Engineer: The target is nucleoside diphosphate kinase from the Terrabacteria group.

Target sequence: MAVERTFLMVKPSGTERGLTGEVIRRVEQRGLSIKGLKQVKVSKKLAQDHYDEHRARPFFGELIAGLTRSPVVGIVVEGESAVAVVRSMLGTTNPVDSAPGTIRGDFATELAENIAHGSDSVKSAKREIALWFDKTELSK

Starting nanobody, numbered sequentially along the chain: QVQLQESGGGLVQAGGSLRLSCAASGSISSTDPVTWYRQAPGKQREWVATMLDDVDLNYASSVEGRFTLSRDNAKNTVYLQMNSLKPEDTAVYYCNLWQDGENYWGQGTQVTVSS

The predicted pose of the binder on its target:
Amino acid sequence: MAVERTFLMVKPSGTERGLTGEVIRRVEQRGLSIKGLKQVKVSKKLAQDHYDEHRARPFFGELIAGLTRSPVVGIVVEGESAVAVVRSMLGTTNPVDSAPGTIRGDFATELAENIAHGSDSVKSAKREIALWFDKTELSK
Amino acid sequence: QVQLQESGGGLVQAGGSLRLSCAASGSISSTDPVTWYRQAPGKQREWVATMLDDVDLNYASSVEGRFTLSRDNAKNTVYLQMNSLKPEDTAVYYCNLWQDGENYWGQGTQVTVSS
Repeated sequence: MAVERTFLMVKPSGTERGLTGEVIRRVEQRGLSIKGLKQVKVSKKLAQDHYDEHRARPFFGELIAGLTRSPVVGIVVEGESAVAVVRSMLGTTNPVDSAPGTIRGDFATELAENIAHGSDSVKSAKREIALWFDKTELSK
Repeated sequence: QVQLQESGGGLVQAGGSLRLSCAASGSISSTDPVTWYRQAPGKQREWVATMLDDVDLNYASSVEGRFTLSRDNAKNTVYLQMNSLKPEDTAVYYCNLWQDGENYWGQGTQVTVSS
């Protein structure tokens, strides 16, 4: 049984466009469970810790500025293969994988691009969930 | 050791489109960040956009909604699709790859947007 949790975040470009509800709808429509959900005004420190692996890279400050410019919505999603399923729902930048029916494919055609983040592995998901959520904010 | 070559620049009227390519001579992983910067005459180099991986894209506010990152894994190439171009987008555009703790830069491609 490969039931897993993943971290999904509606980024500022998604929240500014009012797309939070659509992201939540797609998660539930795929039969995944939401185990935590909150709107966060991202502090500089939280953004720095989120992007910690990039701290030595020249674009680090721009990532921080981008994540802190508007409130975000953090979501803990649970289900079988949830890490891969959530990333599949978001779509990739590969032309073959950006088909209609993915979030990127449906919303990237004319407006904002990168509207959501999904953890790239089970290891990253555990780190990100622990970073963004208290255990008391998660349901069983 | 990776070499990067940008291409696709040129002269275009305001409102037009261009697609820049950043081709790598070696293998790049989908998790090696690729970044576009630009530099206009007399100005400092400005961050444009970063692809952290195949899903996580980040854009400067001045280009968000107009510019789109994508990649072709088979060709080791990252693209910057630039739509609704403005004279203010005129610059030399540089591709940067961060791989194994090293920065790699291309030589740049000129984009000129006329009014």

Analyst: Every structure here is a computed model of target and binder, and every outcome is a prediction drawn from it.

Engineer: What does L57F/N103K do?

Analyst: It gives a large predicted loss. In the starting design, our baseline, CDR2 residue Leu57 rests against target Thr93 and Asn114, with a backbone hydrogen bond to the latter. Asn103 in CDR3 only grazes target Pro58. The mutant has no reliable pose, so crowding by the rigid phenyl ring is only a guess.

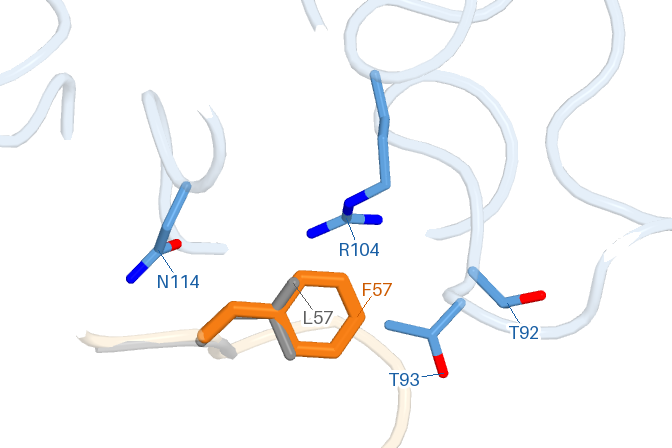
L57F is overlaid on the baseline pose near target Thr93 and Asn114, with the old side chain gray, the new one orange and target residues blue. Throughout, dashed lines are the polar contacts of just the one model drawn; only those that persist from model to model count as bonds in the text.

Engineer: How about L52Y/D53S/L57S?

Analyst: Predicted binding is much weaker. Binder Leu52 normally nestles among target Tyr51, His54, Phe59 and Leu63, while binder Asp53 forms a salt bridge with target Arg87. The mutant cannot be placed with confidence. Tyrosine may overfill that pocket, and the serines give up a charge and packing surface.

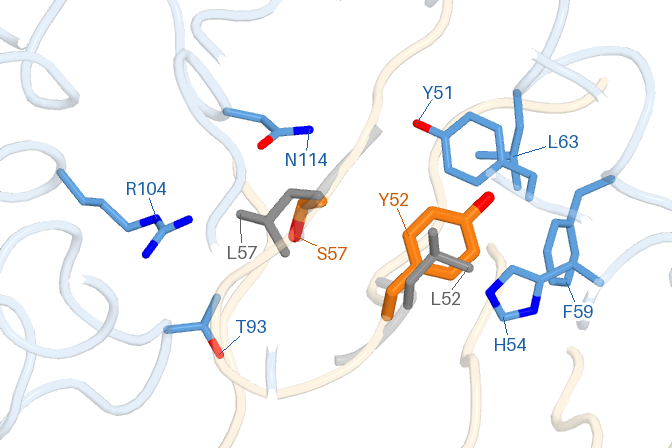
L52Y/L57S is overlaid on the baseline pose near target Tyr51, Phe59 and Asn114.

Engineer: And M51T/N58Y?

Analyst: That mutant is inferior by the score. Binder Tyr58 keeps asparagine's hydrogen bond to target Lys11 and contact with Leu63, and adds packing and a hydrogen bond with target Tyr51. But binder Thr51 hardly reaches target Thr93, where methionine lay, and binder Pro33 leaves target Arg57 and Phe59. Those losses may outweigh the additions.

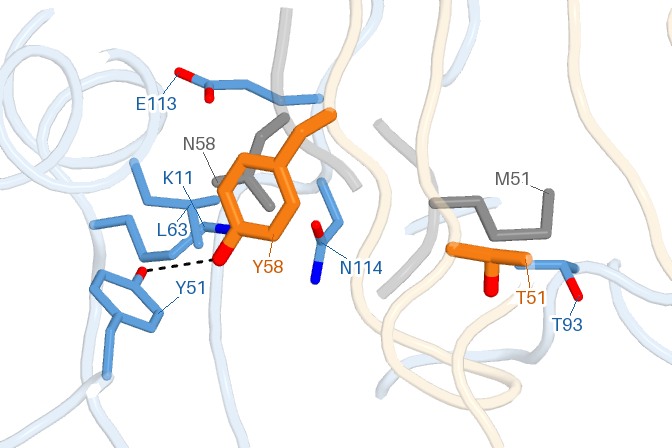
M51T/N58Y is shown with target Lys11, Tyr51, Leu63 and Thr93.

Engineer: What happens with D56N/N103D?

Analyst: There is a large predicted loss, and no dependable pose. The baseline's Asp56 forms a salt bridge with target Lys11. Asparagine is similar in shape but neutral, so the missing charge is a plausible cause, though the CDR3 swap could contribute.

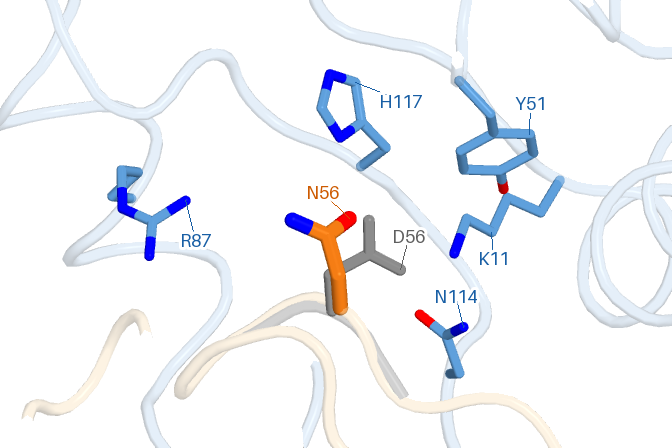
D56N is superimposed on the baseline pose beside target Lys11, Tyr51 and His117.

Engineer: What about T50I/Y59L/N103G?

Analyst: Predicted binding is weaker. Binder Ile50 lies against target Phe59, as threonine does. Binder Leu59 touches target Ala112 in place of tyrosine's contact with Glu113, and Gly103 loses a faint touch on target Pro58. These modest shifts don't clearly explain the result.

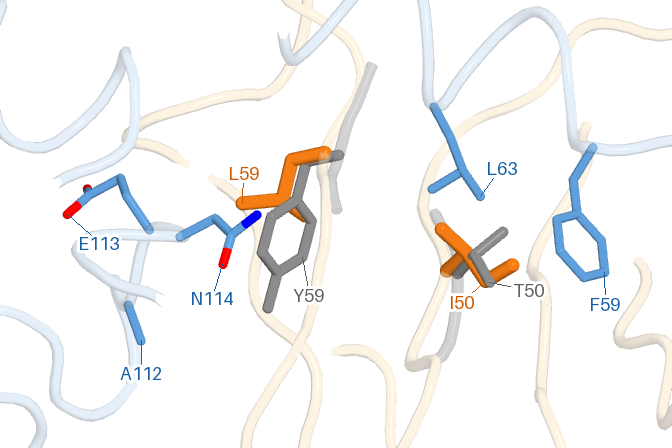
T50I/Y59L appears with target Phe59, Ala112 and Glu113.

Engineer: How does D53N/D54Y/D56N fare?

Analyst: It is far inferior by the score, and its placement is uncertain. In the baseline, Asp53 and Asp56 pair with target Arg87 and Lys11, while Asp54 touches target Thr92 and bonds backbone to backbone with Thr93. Removing these acids probably leaves the loop poorly matched to its positively charged partners.

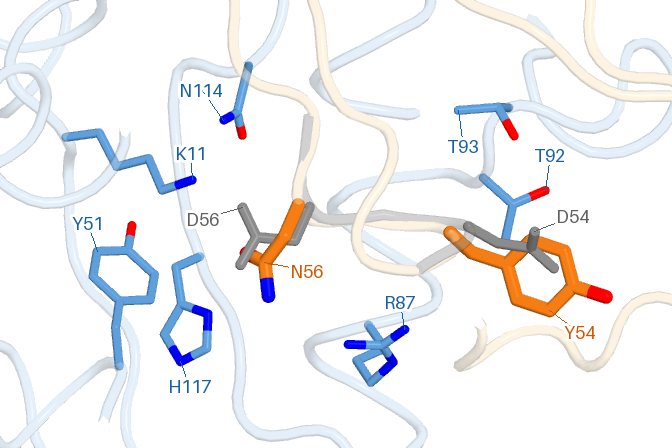
D54Y/D56N is laid over the baseline pose near target Lys11, Arg87 and Thr92.

Engineer: And L52F/D53H?

Analyst: The predicted loss is large. Phenylalanine puts a broad ring where binder Leu52 fits among the target's aromatic side chains, and mostly neutral histidine replaces the acid paired with target Arg87. Either could be responsible, and there is no trustworthy pose to distinguish them.

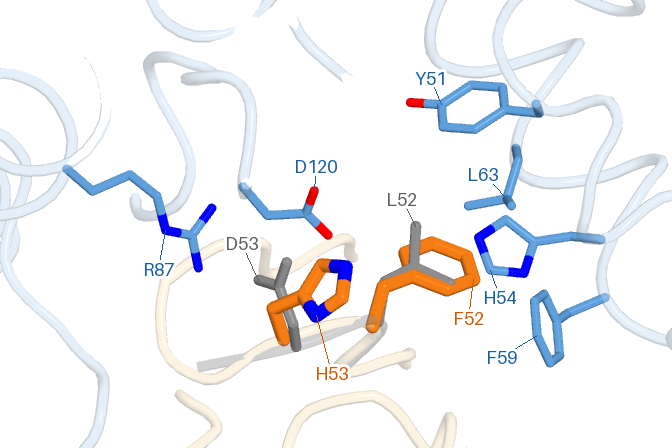
L52F/D53H is overlaid on the baseline pose with target Tyr51, His54, Phe59 and Arg87.

Engineer: What comes of T50L/D54N/L57F?

Analyst: Much weaker predicted binding. The original binder residues lie against target Phe59, Thr92 and the Thr93/Asn114 pair, respectively, and the new contacts cannot be assigned reliably. Phe57 again accompanies a loss, which suggests a poor fit without isolating it.

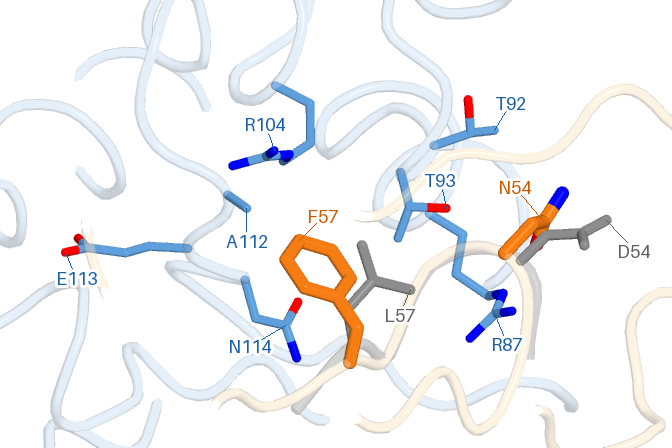
D54N/L57F is shown near target Arg87, Thr92, Thr93 and Asn114.

Engineer: What does V55R/Y59A do?

Analyst: It is far inferior by the score. Binder Val55 sits against target Arg87, Leu90 and Thr92. Arginine there hydrogen-bonds to the backbone of target Arg87 and Gly91, but loses the Leu90 and Thr92 contacts and brings positive charge beside Arg87. Binder Ala59 also gives up the contact with target Glu113. Repulsion and lost packing probably outweigh the new bonds.

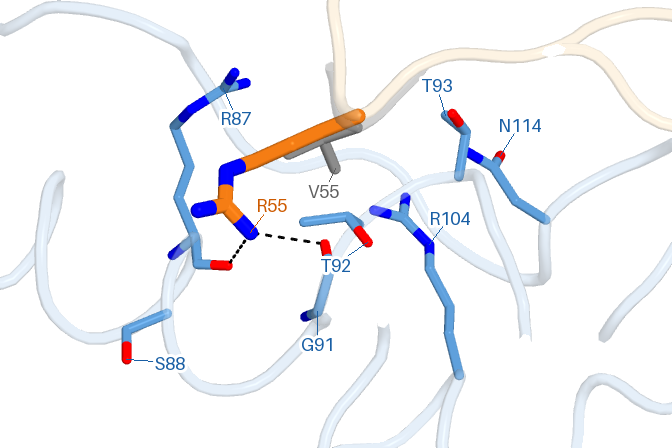
V55R appears beside target Arg87, Gly91 and Arg104.

Engineer: And L52T/D54N/V55D?

Analyst: That brings a large predicted loss, with no settled pose. Threonine may underfill the pocket around binder Leu52, and Asn54 removes a charge from the loop. Aspartate at binder position 55 might seem suited to target Arg87, but valine also touches nonpolar target Leu90, where burying a charge could be costly.

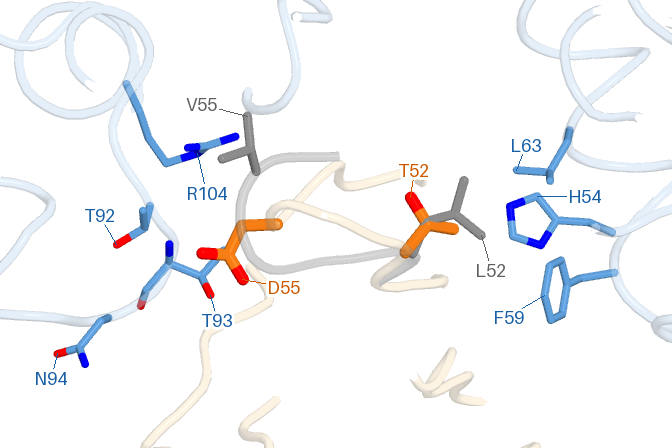
L52T/V55D is superimposed on the baseline pose near target Phe59, Leu63, Thr92 and Arg104.

Engineer: How about V55E/N58G?

Analyst: Predicted binding is far weaker, and the complex is poorly defined. Glutamate again puts charge in the packing site of binder Val55. Glycine removes the side chain with which binder Asn58 meets target Lys11 and Leu63, and may also loosen the loop.

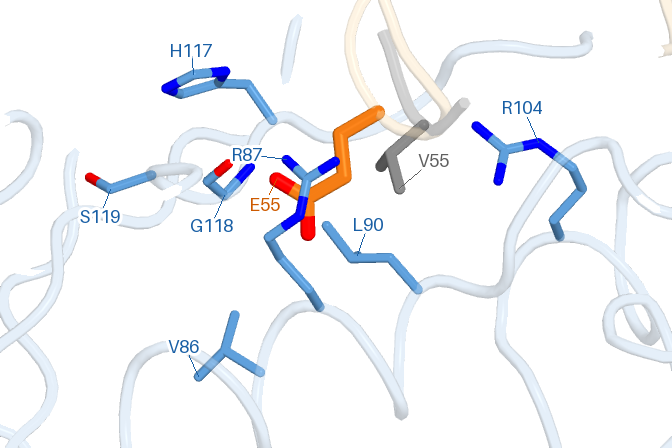
V55E is laid over the baseline pose among target Arg87, Leu90 and His117.

Engineer: What about N58W/E102K?

Analyst: It gives a predicted gain and becomes the baseline. Binder Trp58 trades asparagine's hydrogen bond to target Lys11 for one to target Tyr51, and spreads across Lys11, Pro12, Tyr51, Leu63, Gly66 and Leu67. Binder Asp56 also gains contacts with target Tyr51 and His117. Binder position 102 makes no lasting contact before or after, so the likely cause is the indole filling a largely nonpolar hollow, though the swaps aren't separated.

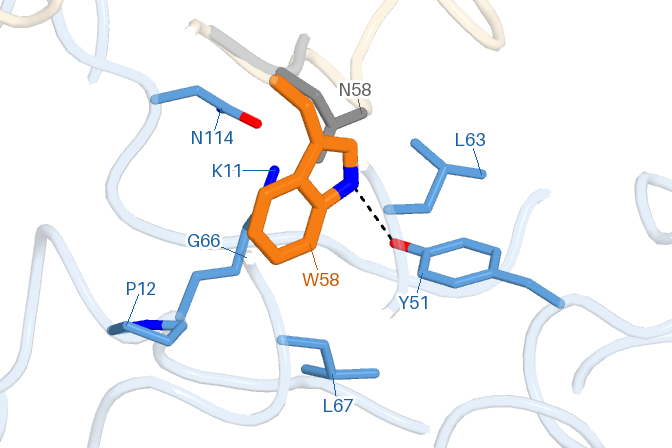
N58W is shown among target Lys11, Pro12, Tyr51, Leu63 and Leu67.

Engineer: From there, what does V34A/D54N/L57Q do?

Analyst: It is far inferior by the score and has no reliable pose. In this baseline, Asp54 forms a salt bridge with target Arg87, which asparagine cannot keep. Binder Val34 has no stable target contact, but shrinking it could disturb the nanobody's core. The effect of glutamine, replacing leucine beside target Thr93 and Asn114, can't be untangled here.

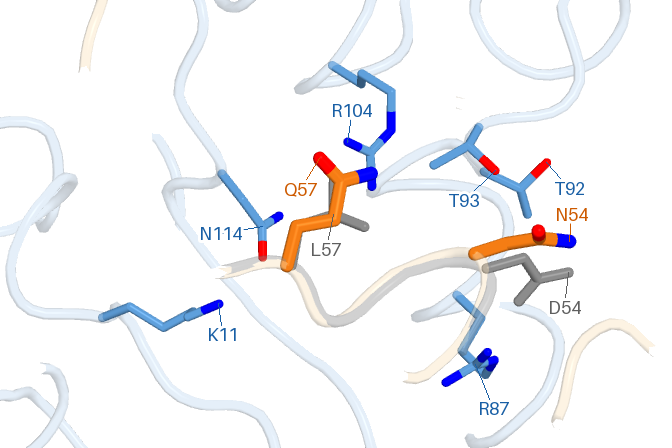
D54N/L57Q is overlaid on the baseline pose near target Arg87, Thr93 and Asn114.

Engineer: And L52N/D56E/Y59F?

Analyst: The result is a large predicted loss, with uncertain new contacts. Asparagine puts a polar group in the pocket of binder Leu52. Glutamate keeps the charge of binder Asp56, but its extra length may spoil the fit with target Lys11, Tyr51 and His117. Binder Tyr59, which lies against target Glu113, loses its hydroxyl.

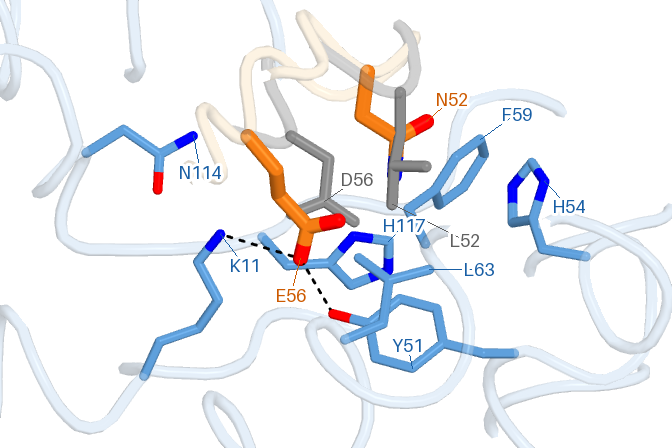
L52N/D56E appears with target Lys11, Tyr51, Phe59 and His117.

Engineer: How does L52I/D54T/L57S compare?

Analyst: Predicted binding is much weaker, and no convincing pose emerges. Isoleucine stays nonpolar but branches closer to the backbone, which may not suit the pocket by target Phe59. Binder Thr54 cannot form the salt bridge to target Arg87, and Ser57 offers less surface to target Thr93 and Asn114.

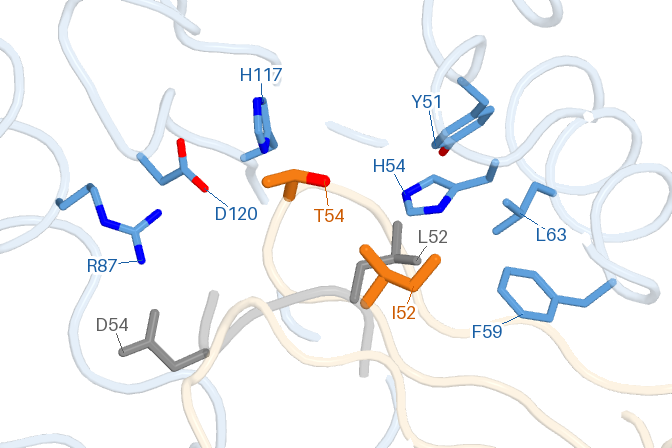
L52I/D54T is shown near target Tyr51, Phe59, Leu63 and Arg87.

Engineer: What happens with D53T/W58F?

Analyst: By the score it is far inferior, with no dependable placement. Threonine removes the charge that binder Asp53 presents to target Arg87. Phenylalanine is smaller than tryptophan and lacks the ring NH that can bond to target Tyr51. Both swaps could matter.

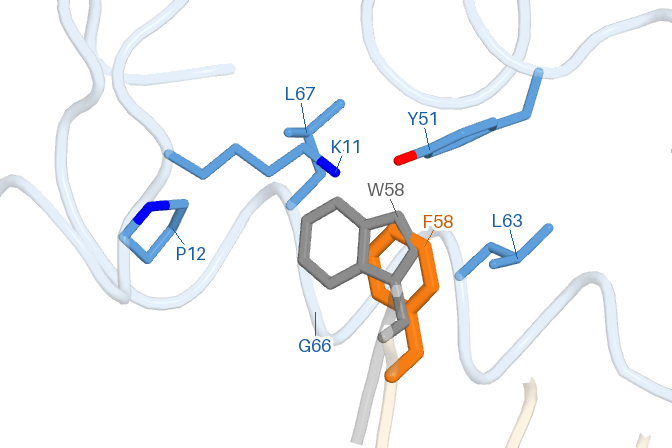
W58F appears among target Lys11, Pro12, Tyr51 and Leu67.

Engineer: And L57Q/D100G/G101D?

Analyst: Predicted binding is stronger, so this mutant becomes the baseline. Binder Gln57 keeps leucine's packing against target Thr93 and Asn114 and its backbone bonds to Lys11 and Asn114, and adds a hydrogen bond to target Arg104. In CDR3, Gly100 makes a backbone hydrogen bond to target Arg57, where aspartate had no lasting contact, and position 101 stays unengaged. Either new bond may help. This also suggests that the loss with V34A/D54N/L57Q owes more to its other swaps.

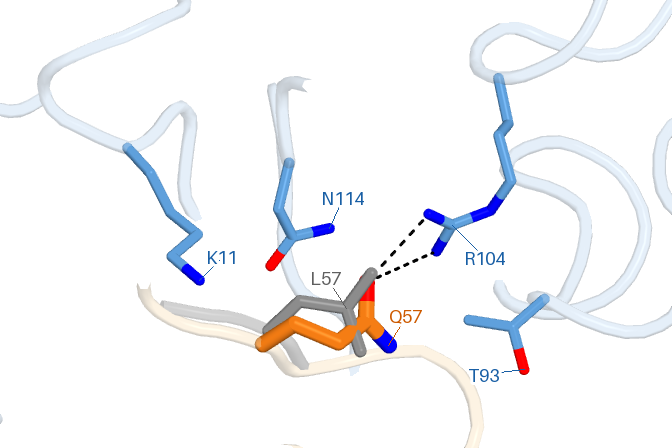
L57Q is shown with target Lys11, Thr93, Arg104 and Asn114.

Engineer: What does D54H/Q57N do?

Analyst: Predicted binding is about unchanged, and the baseline stays. Binder His54 replaces the salt bridge to target Arg87 with a hydrogen bond and loses contact with Thr92 and Thr93. Binder Asn57 keeps the backbone bonds but loses glutamine's packing and its bond to target Arg104. The contacts don't explain why this costs so little.

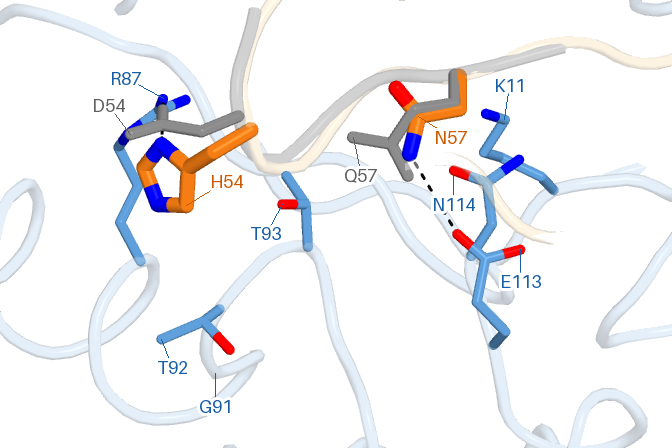
D54H/Q57N appears near target Lys11, Arg87, Thr93 and Asn114.

Engineer: Which design is best overall?

Analyst: The one carrying L57Q/N58W/D100G/G101D/E102K. It is far superior to the start by the score, and its interface is predicted with confidence.

Its sequence is: QVQLQESGGGLVQAGGSLRLSCAASGSISSTDPVTWYRQAPGKQREWVATMLDDVDQWYASSVEGRFTLSRDNAKNTVYLQMNSLKPEDTAVYYCNLWQGDKNYWGQGTQVTVSS

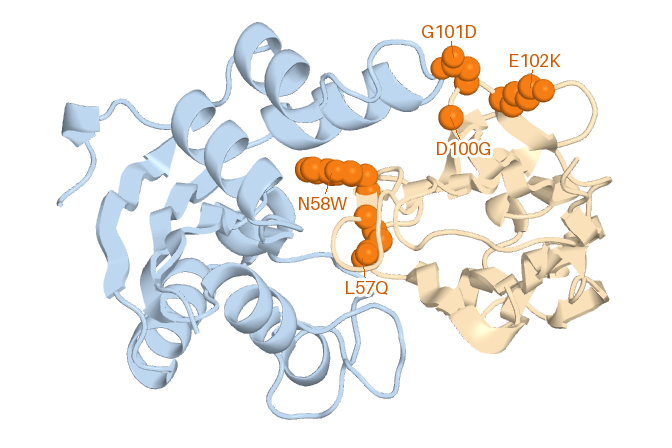
The whole final complex shows the target in pale blue and the binder in pale orange, with side chains that differ from the start as orange spheres.

Engineer: So what does this target want from a binder?

Analyst: The predictions favor an interface carried by CDR2, mixing acids with closely fitted nonpolar groups. They favor aspartate at binder position 56 for target Lys11, and at 53 and 54 for target Arg87, although histidine at 54 is tolerated alongside Asn57. For packing, they favor binder Leu52 in the pocket by target Phe59, a compact Val55 against target Leu90, and a broad Trp58 spanning target Pro12, Tyr51 and Leu67. Binder position 57 holds on through its backbone and accommodates an amide side chain, with glutamine reaching target Arg104. In CDR3, Trp98 and Gly100 add support at target Arg57.

The predictions disfavor mutants that strip the loop's acids, put either charge at binder position 55, change the shape or polarity of Leu52, or place phenylalanine at 57. Since every mutant combines swaps, each preference for a single position remains an inference.